The target is a bacterial tRNA-specific adenosine deaminase.

Target sequence: MICFSSQNHYLFMQEAIAEAKKAFTEDEIPVGALLVKNNTIILKEHNRSRQLANPLAHCEKLLIDKILTSEPGFLYDYTLYVTLEPCLMCAGMIILSKIGTVVYGAKDPKAGVVGSLYNVLNDKSFNHHPVVIGGILEQECAFLLEEFFHKKRTL

Starting minibinder sequence: MSEYDRNLARARRRVAGMSREEAERRLRELKAEADRAMQGEEGEAPLPTTAEIMALMLLLWRRQ

A model of the two together, with the target as the first chain:
Amino acid sequence: MICFSSQNHYLFMQEAIAEAKKAFTEDEIPVGALLVKNNTIILKEHNRSRQLANPLAHCEKLLIDKILTSEPGFLYDYTLYVTLEPCLMCAGMIILSKIGTVVYGAKDPKAGVVGSLYNVLNDKSFNHHPVVIGGILEQECAFLLEEFFHKKRTL
Amino acid sequence: MSEYDRNLARARRRVAGMSREEAERRLRELKAEADRAMQGEEGEAPLPTTAEIMALMLLLWRRQ
């Protein structure tokens, strides 16, 4: 049995949670993400779907768009940390951009395709398969989403 | 129960009585310590440091 995490996965997920908390205070769905290379955070983002009036403005997409604009080439050496299991759109972007490792927090039973509805990052039909680690700070990541949607129901 | 979870539970008990100001100061200090450890020869932040960071983040969230 292989132990999956270095302690740095927890530390980086904590920074993604901090981004998710920023989204929460901005009345955005509290999902945060980072791109990390060589133990260095290169970019941080959070969900901006409401702010940008764009249902596709997921933090993963924003990060990948930004890095590919400034750093041409494939992202084999990058680790994506995200507080919520990626959806179909973002999983496709992960595959096409060749991100080397994906670390996620909470499962998304309704829209996640990295172990919930499907497991597309492990599907042999595609020509890229990142290392996938799920469940890092899962309870803390899930709590933010639960708190946000509870708040919206009571308003 | 993982070693991280055990460290987190202990850290939450240790920091529970901190004021907001003390917790914010301690959190900045620990984040700087973790960054130095990641960039140093160890290449990895110590588990107790990582766990105390999370404990302080949870404390500060609940007090807002």

All the structures and binding effects described here are computed predictions, and none is a laboratory measurement.

## Mutant 1: M38R, G43P, E44N, L47D

In the starting binder, our first template, M38 rests against the target's N8, L11 and F12, and the G43 backbone hydrogen-bonds to target N8 and N39. Binder E44 lies along target S6, Q7 and N8, and L47 also meets that Q7.

Due to these edits, the predicted interaction is severely undermined, and no reliable bound arrangement emerges. Placing charge against a hydrophobic patch and stiffening a glycine loop are both plausible causes.

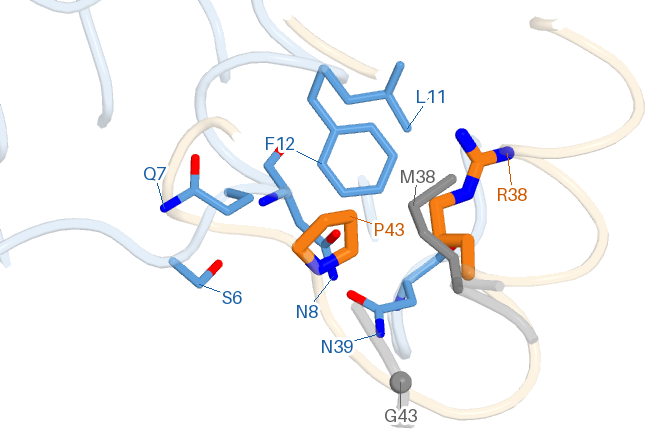
M38R and G43P overlaid on the template's pose near target Q7, N8, L11, F12 and N39, with old side chains gray, new ones orange and target residues blue. Here and below, any dashes link polar atoms that lie close in one sampled model; the text goes by what most predictions agree on, which may be fewer bonds.

## Mutant 2: Y4W, E44L

Binder Y4 sits against the target's Y10 and L137 and hydrogen-bonds to its Q14. Binder E44 borders target S6, Q7 and N8.

Given these edits, the mutant is expected to fall short of the template in binding. Its placement is uncertain, but tryptophan lacks tyrosine's hydroxyl, and leucine may suit the loop's polar neighbors poorly.

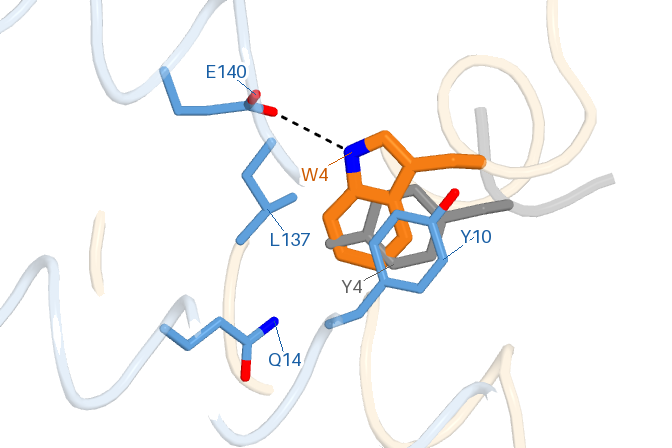
Y4W beside target Y10, Q14, L137 and E140.

## Mutant 3: L8Y, Q39L, L47Y

Binder L8 only grazes target E140, Q39 hydrogen-bonds to the backbone of target N39, and L47 leans on target Q7.

The status of this trio is a predicted affinity far below the template's, with no dependable pose. Leucine cannot make glutamine's side-chain hydrogen bond, and the tyrosines may be too bulky.

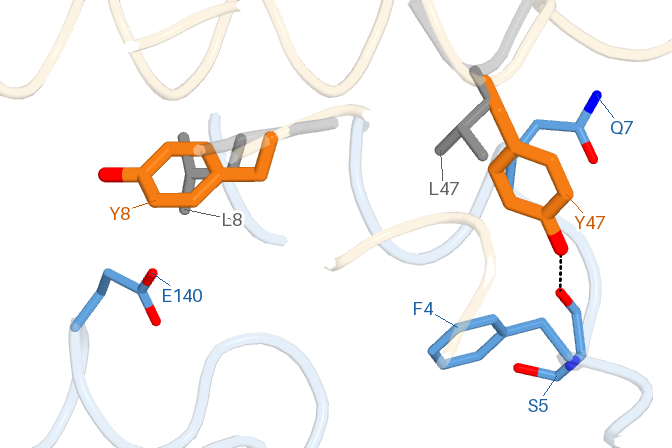
L47Y and L8Y with target F4, S5, Q7 and E140.

## Mutant 4: Y4F, G17H, M38L, W61L

Binder W61 covers the target's K21, F24, L144 and E147, hydrogen-bonding to the last. Y4 bonds to target Q14, M38 covers the patch around target L11, and G17 has no lasting contact.

Against the target, this form is predicted to perform far worse than the template. There is no trustworthy complex to inspect, though losing the broad indole ring and the tyrosine hydroxyl could weaken the grip.

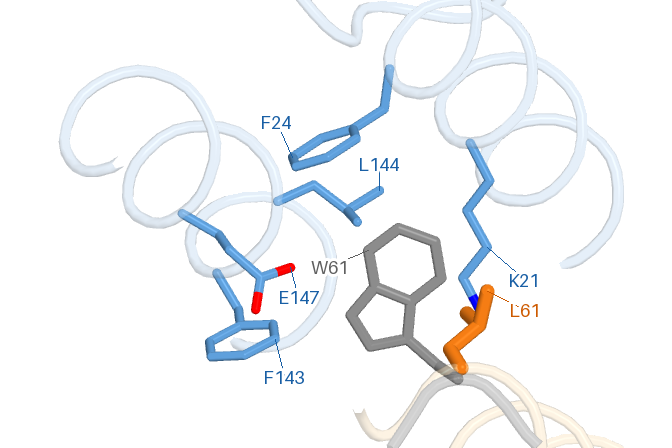
W61L overlaid on the template's pose near target K21, F24, F143, L144 and E147.

## Mutant 5: E44M, L47H, L58F

Binder E44 and L47 both touch target Q7, while L58 just brushes target E140.

For predicted binding, this combination is very harmful, and the binder finds no clear position. The old contacts offer no obvious explanation.

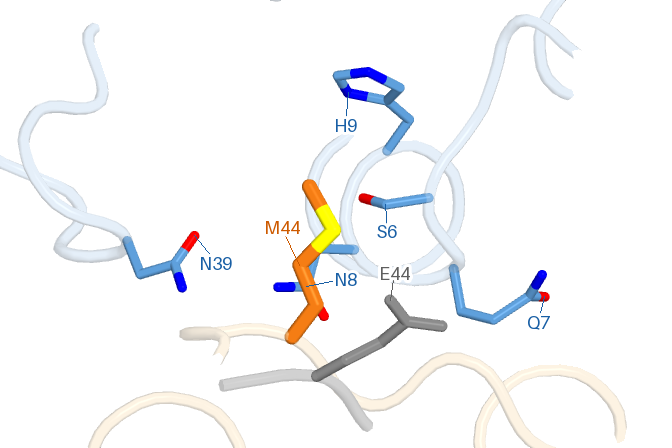
E44M overlaid on the template's pose near target S6, Q7, N8, H9 and N39.

## Mutant 6: A37R, M38L, M54Q

Binder A37 makes no consistent contact, M38 meets target N8, L11 and F12, and M54 lies against target Q14, L137 and E140.

If the binder acquires these edits, the complex is expected to be much less stable. Its geometry is unresolved. A large arginine beside position 38 might disturb that patch, but no edit can be singled out.

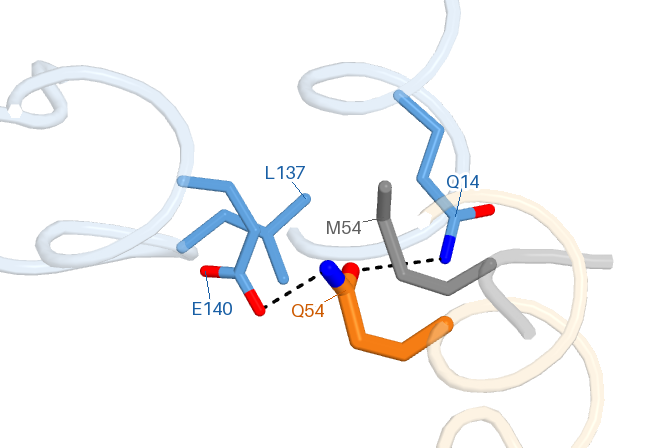
M54Q with target Q14, L137 and E140.

## Mutant 7: K31Y, T50V, M57V, W61V

Binder K31 forms a salt bridge with target E15. Along the binder's third helix, T50 meets target Y10 and Q14, M57 meets target Q14, I17 and K21, and W61 covers the area around target F24.

Due to these edits, the modelled interaction is badly weakened and has no convincing pose. Tyrosine cannot replace lysine's charge, and valines at 57 and 61 probably cost both reach and helix stability.

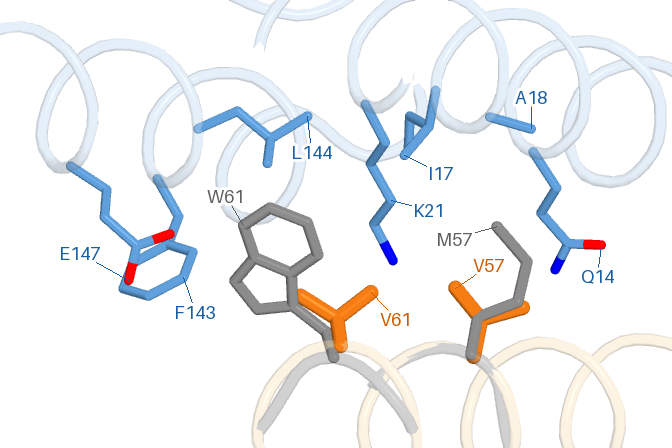
W61V and M57V overlaid on the template's pose near target Q14, I17, K21, L144 and E147.

## Mutant 8: Y4W, T50I, L58N

Binder T50 touches target Y10 and makes a backbone hydrogen bond to target Q14. Y4 contacts those same residues and target L137, while L58 skims target E140.

Given these edits, the mutant is expected to surpass the template in binding, and it becomes the new template. I50 keeps threonine's contacts and adds target Q7 and L11. W4 loses the bond to target Q14, and N58 grazes target K21. Elsewhere, W61 gains target T25, while M57 leaves target I17 and K21. Isoleucine's larger hydrophobic surface is a likely contributor, though it is not tested alone.

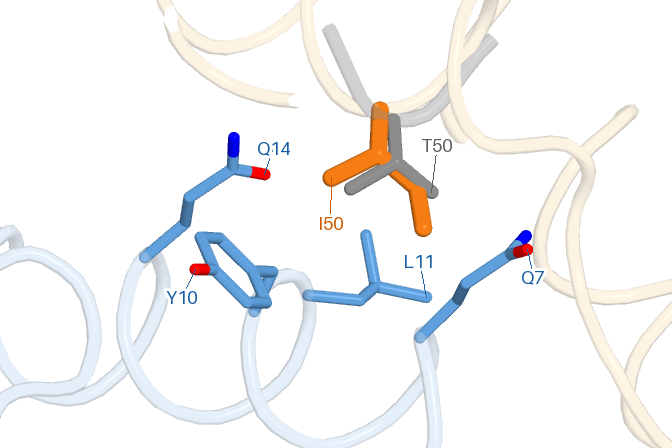
T50I among target Q7, Y10, L11 and Q14.

## Mutant 9: R12K, M38F, W61M

Binder R12 has no regular partner on the target. M38 occupies the patch at target L11 and F12, and W61 spans target K21, F24, T25 and L144 while bonding to target E147.

The status here is sharply diminished predicted affinity, with the pose left uncertain. Rigid phenylalanine may fit badly where methionine could bend, and methionine cannot reproduce tryptophan's flat face.

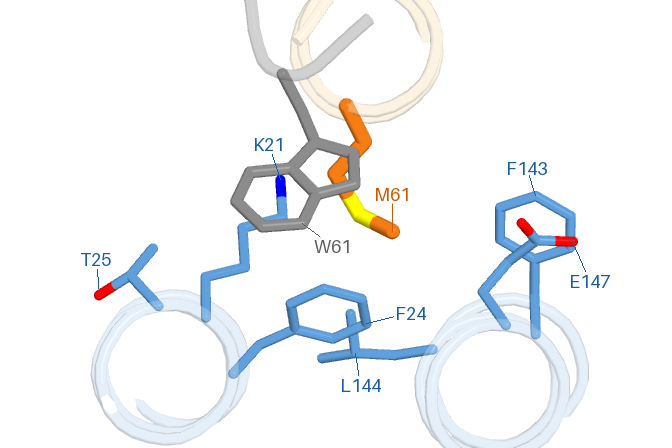
W61M with target K21, F24, T25, F143, L144 and E147.

## Mutant 10: W4Y, M38L, A45P, I50V

Binder W4 rests on target Y10 and L137, and M38 and I50 share target L11. The A45 backbone hydrogen-bonds to target Q7 and N8.

Against the target, this form is predicted to perform on a par with the template, which stays. L38 still covers target N8, L11 and F12, suggesting that leucine is acceptable here and that mutants 4 and 6 suffer from their other edits. P45 loses the backbone bonds and V50 loses target Q7 and L11, so those contacts are either dispensable or offset.

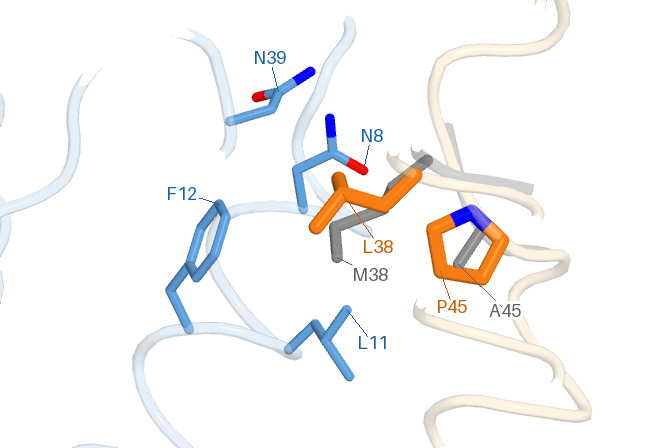
M38L and A45P beside target N8, L11, F12 and N39.

## Mutant 11: W4S, M57V

The binder's W4 ring lies against target Y10 and L137, and M57 touches target Q14.

For predicted binding, this pair is very harmful. S4 scarcely reaches target Y10, whereas V57 still meets target Q14. Despite some new contacts elsewhere, I50 loses its bond to that Q14 and W61 leaves target F24. The missing ring at position 4 seems the likeliest cause, although valine may also unsettle the helix.

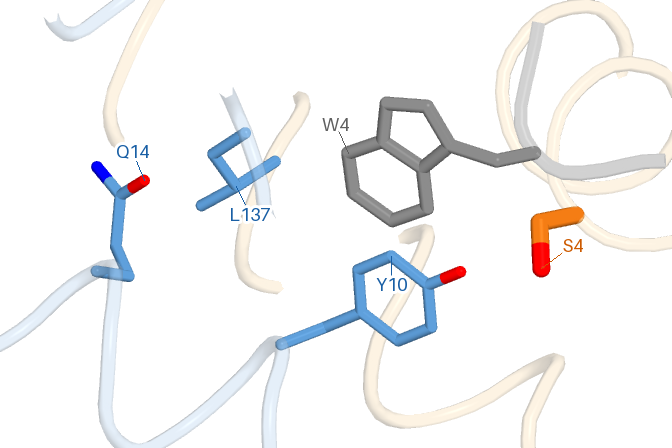
W4S with target Y10, Q14 and L137.

## Mutant 12: L8F, K31F, L47V, I50V

Binder L8 lies at the fringe near target E140, and K31 pairs with target E15. L47 touches target Q7, and I50 spans target Q7, Y10 and L11.

Assuming the binder takes these edits, the modelled complex will be far less stable. No clear pose results. Since mutant 10 tolerates I50V, suspicion falls on the other edits, including the removal of the salt bridge.

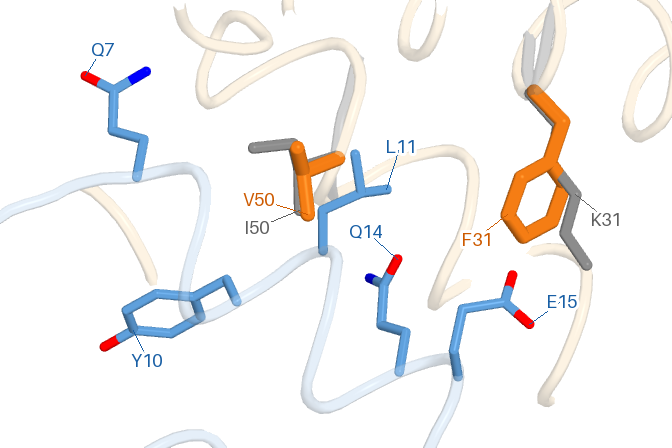
I50V and K31F overlaid on the template's pose near target Q7, Y10, L11, Q14 and E15.

## Mutant 13: R12H, M38S, G43E, P46N

Binder M38 covers target L11 and F12, and the G43 backbone bonds to target N8 and N39. P46 brushes target Q7, and R12 has no persistent contact.

Due to these edits, the predicted interaction is deeply undermined, with no settled placement. Serine is probably too small and polar for the patch, and the loop may need glycine's backbone freedom.

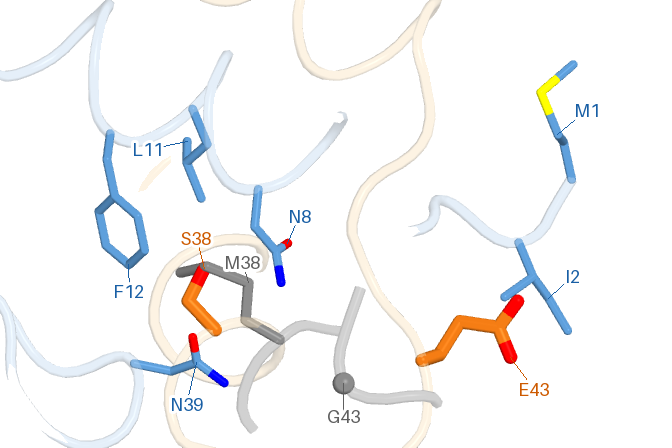
M38S and G43E near target N8, L11, F12 and N39.

## Mutant 14: W4Y, M54K

Binder W4 contacts target Y10 and L137, while the uncharged M54 lies against target Q14 and E140.

Given these edits, the mutant is expected to bind better than the template, and it takes over that role. K54 keeps the contact with target Q14 and forms a salt bridge with target E140, despite the like charge of target K21 nearby. Y4 regains its bond to target Q14, and Q39 gains bonds to target N38 and T40. The new charge pair plausibly helps, but the restored tyrosine may share the credit.

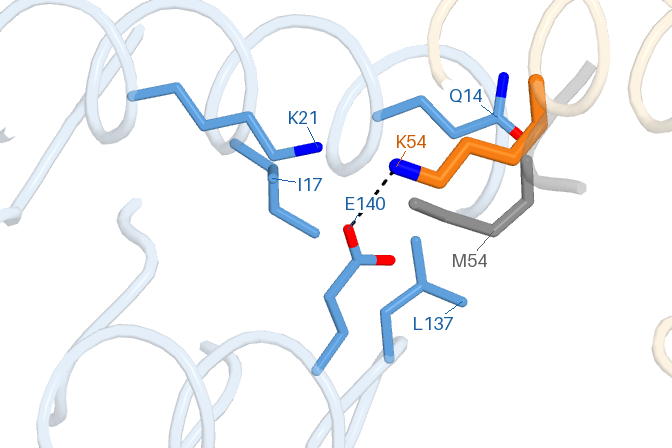
M54K among target Q14, I17, K21, L137 and E140.

## Mutant 15: D5E, N7E, E29R, D35A

These residues sit in the binder's first two helices, and none keeps up a contact with the target.

The status of this set is improved predicted affinity, so all four edits join the template. The new residues make no lasting contacts either, and hydrogen bonds from Q39 to target N39 and from E44 to target Q7 disappear. The contacts do not explain the gain. One possibility is that glutamate and alanine favor helices more than aspartate and asparagine do.

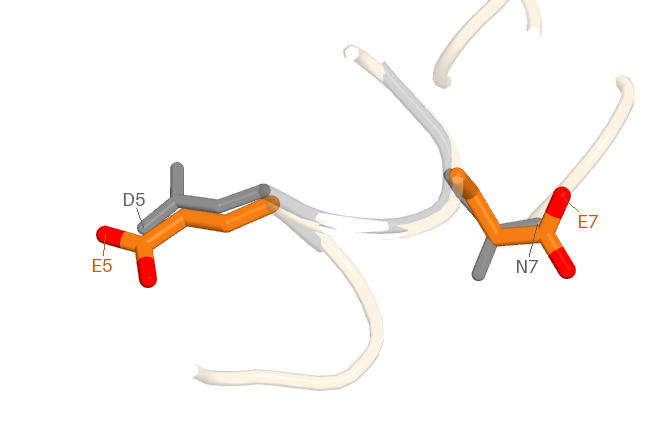
D5E and N7E on the binder, with no target residue near enough to draw.

## Mutant 16: Q39R, P46S, W61P

Binder Q39 hydrogen-bonds to target T40 and the backbone of target N38. P46 grazes target Q7, and W61 rests on target K21 and T25.

Against the target, this form is predicted to perform far worse than the template, and it cannot be placed reliably. Proline removes the indole and probably disrupts the helix, while arginine may not fit glutamine's bonding geometry.

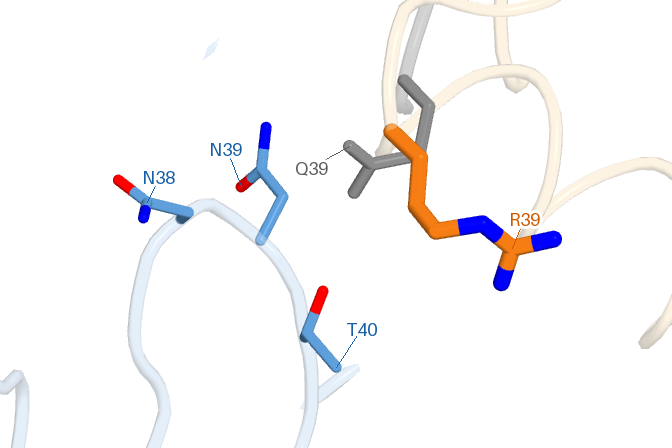
Q39R overlaid on the template's pose near target N38, N39 and T40.

## What this target wants

The best design is mutant 15, which is predicted to bind far better than the start. It carries D5E, N7E, E29R, D35A, T50I, M54K and L58N, with position 4 back to tyrosine.

Final sequence: MSEYERELARARRRVAGMSREEAERRLRRLKAEAARAMQGEEGEAPLPTIAEIKALMNLLWRRQ

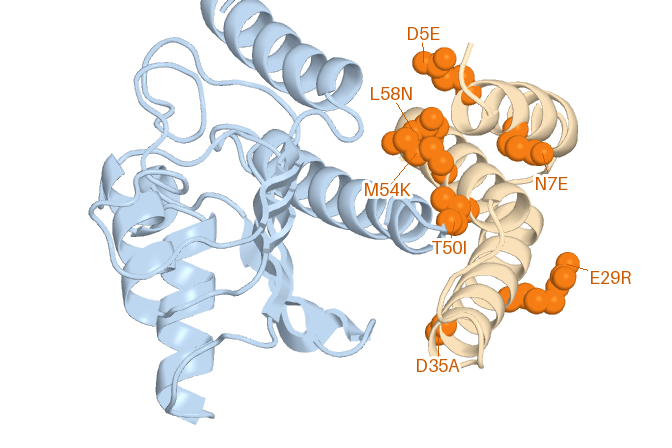
The final complex, with the target pale blue, the binder pale orange and side chains that differ from the start as orange spheres.

The predictions favor hydrophobic cover for the target's Y10, L11, F12 and L137. On the binder, that means an aromatic ring at 4, methionine or leucine at 38, and isoleucine at 50, where valine can also serve. Tryptophan at 61 holds the other end of the site, at target K21 and T25.

They also favor matched polar partners: lysines at 31 and 54 facing target E15 and E140, glutamine at 39 for target N38 and T40, and glycine at 43, whose backbone bonds to target N8 and N39. Helix-friendly residues away from the interface may help too.

The edits to avoid appear to be serine at 4, a charged, tiny or aromatic residue at 38, valine at 57, and the tested replacements of binder K31, Q39, G43, E44, L47 and W61. Each appears only alongside other edits, so these are trends in the predictions rather than proven rules for single positions.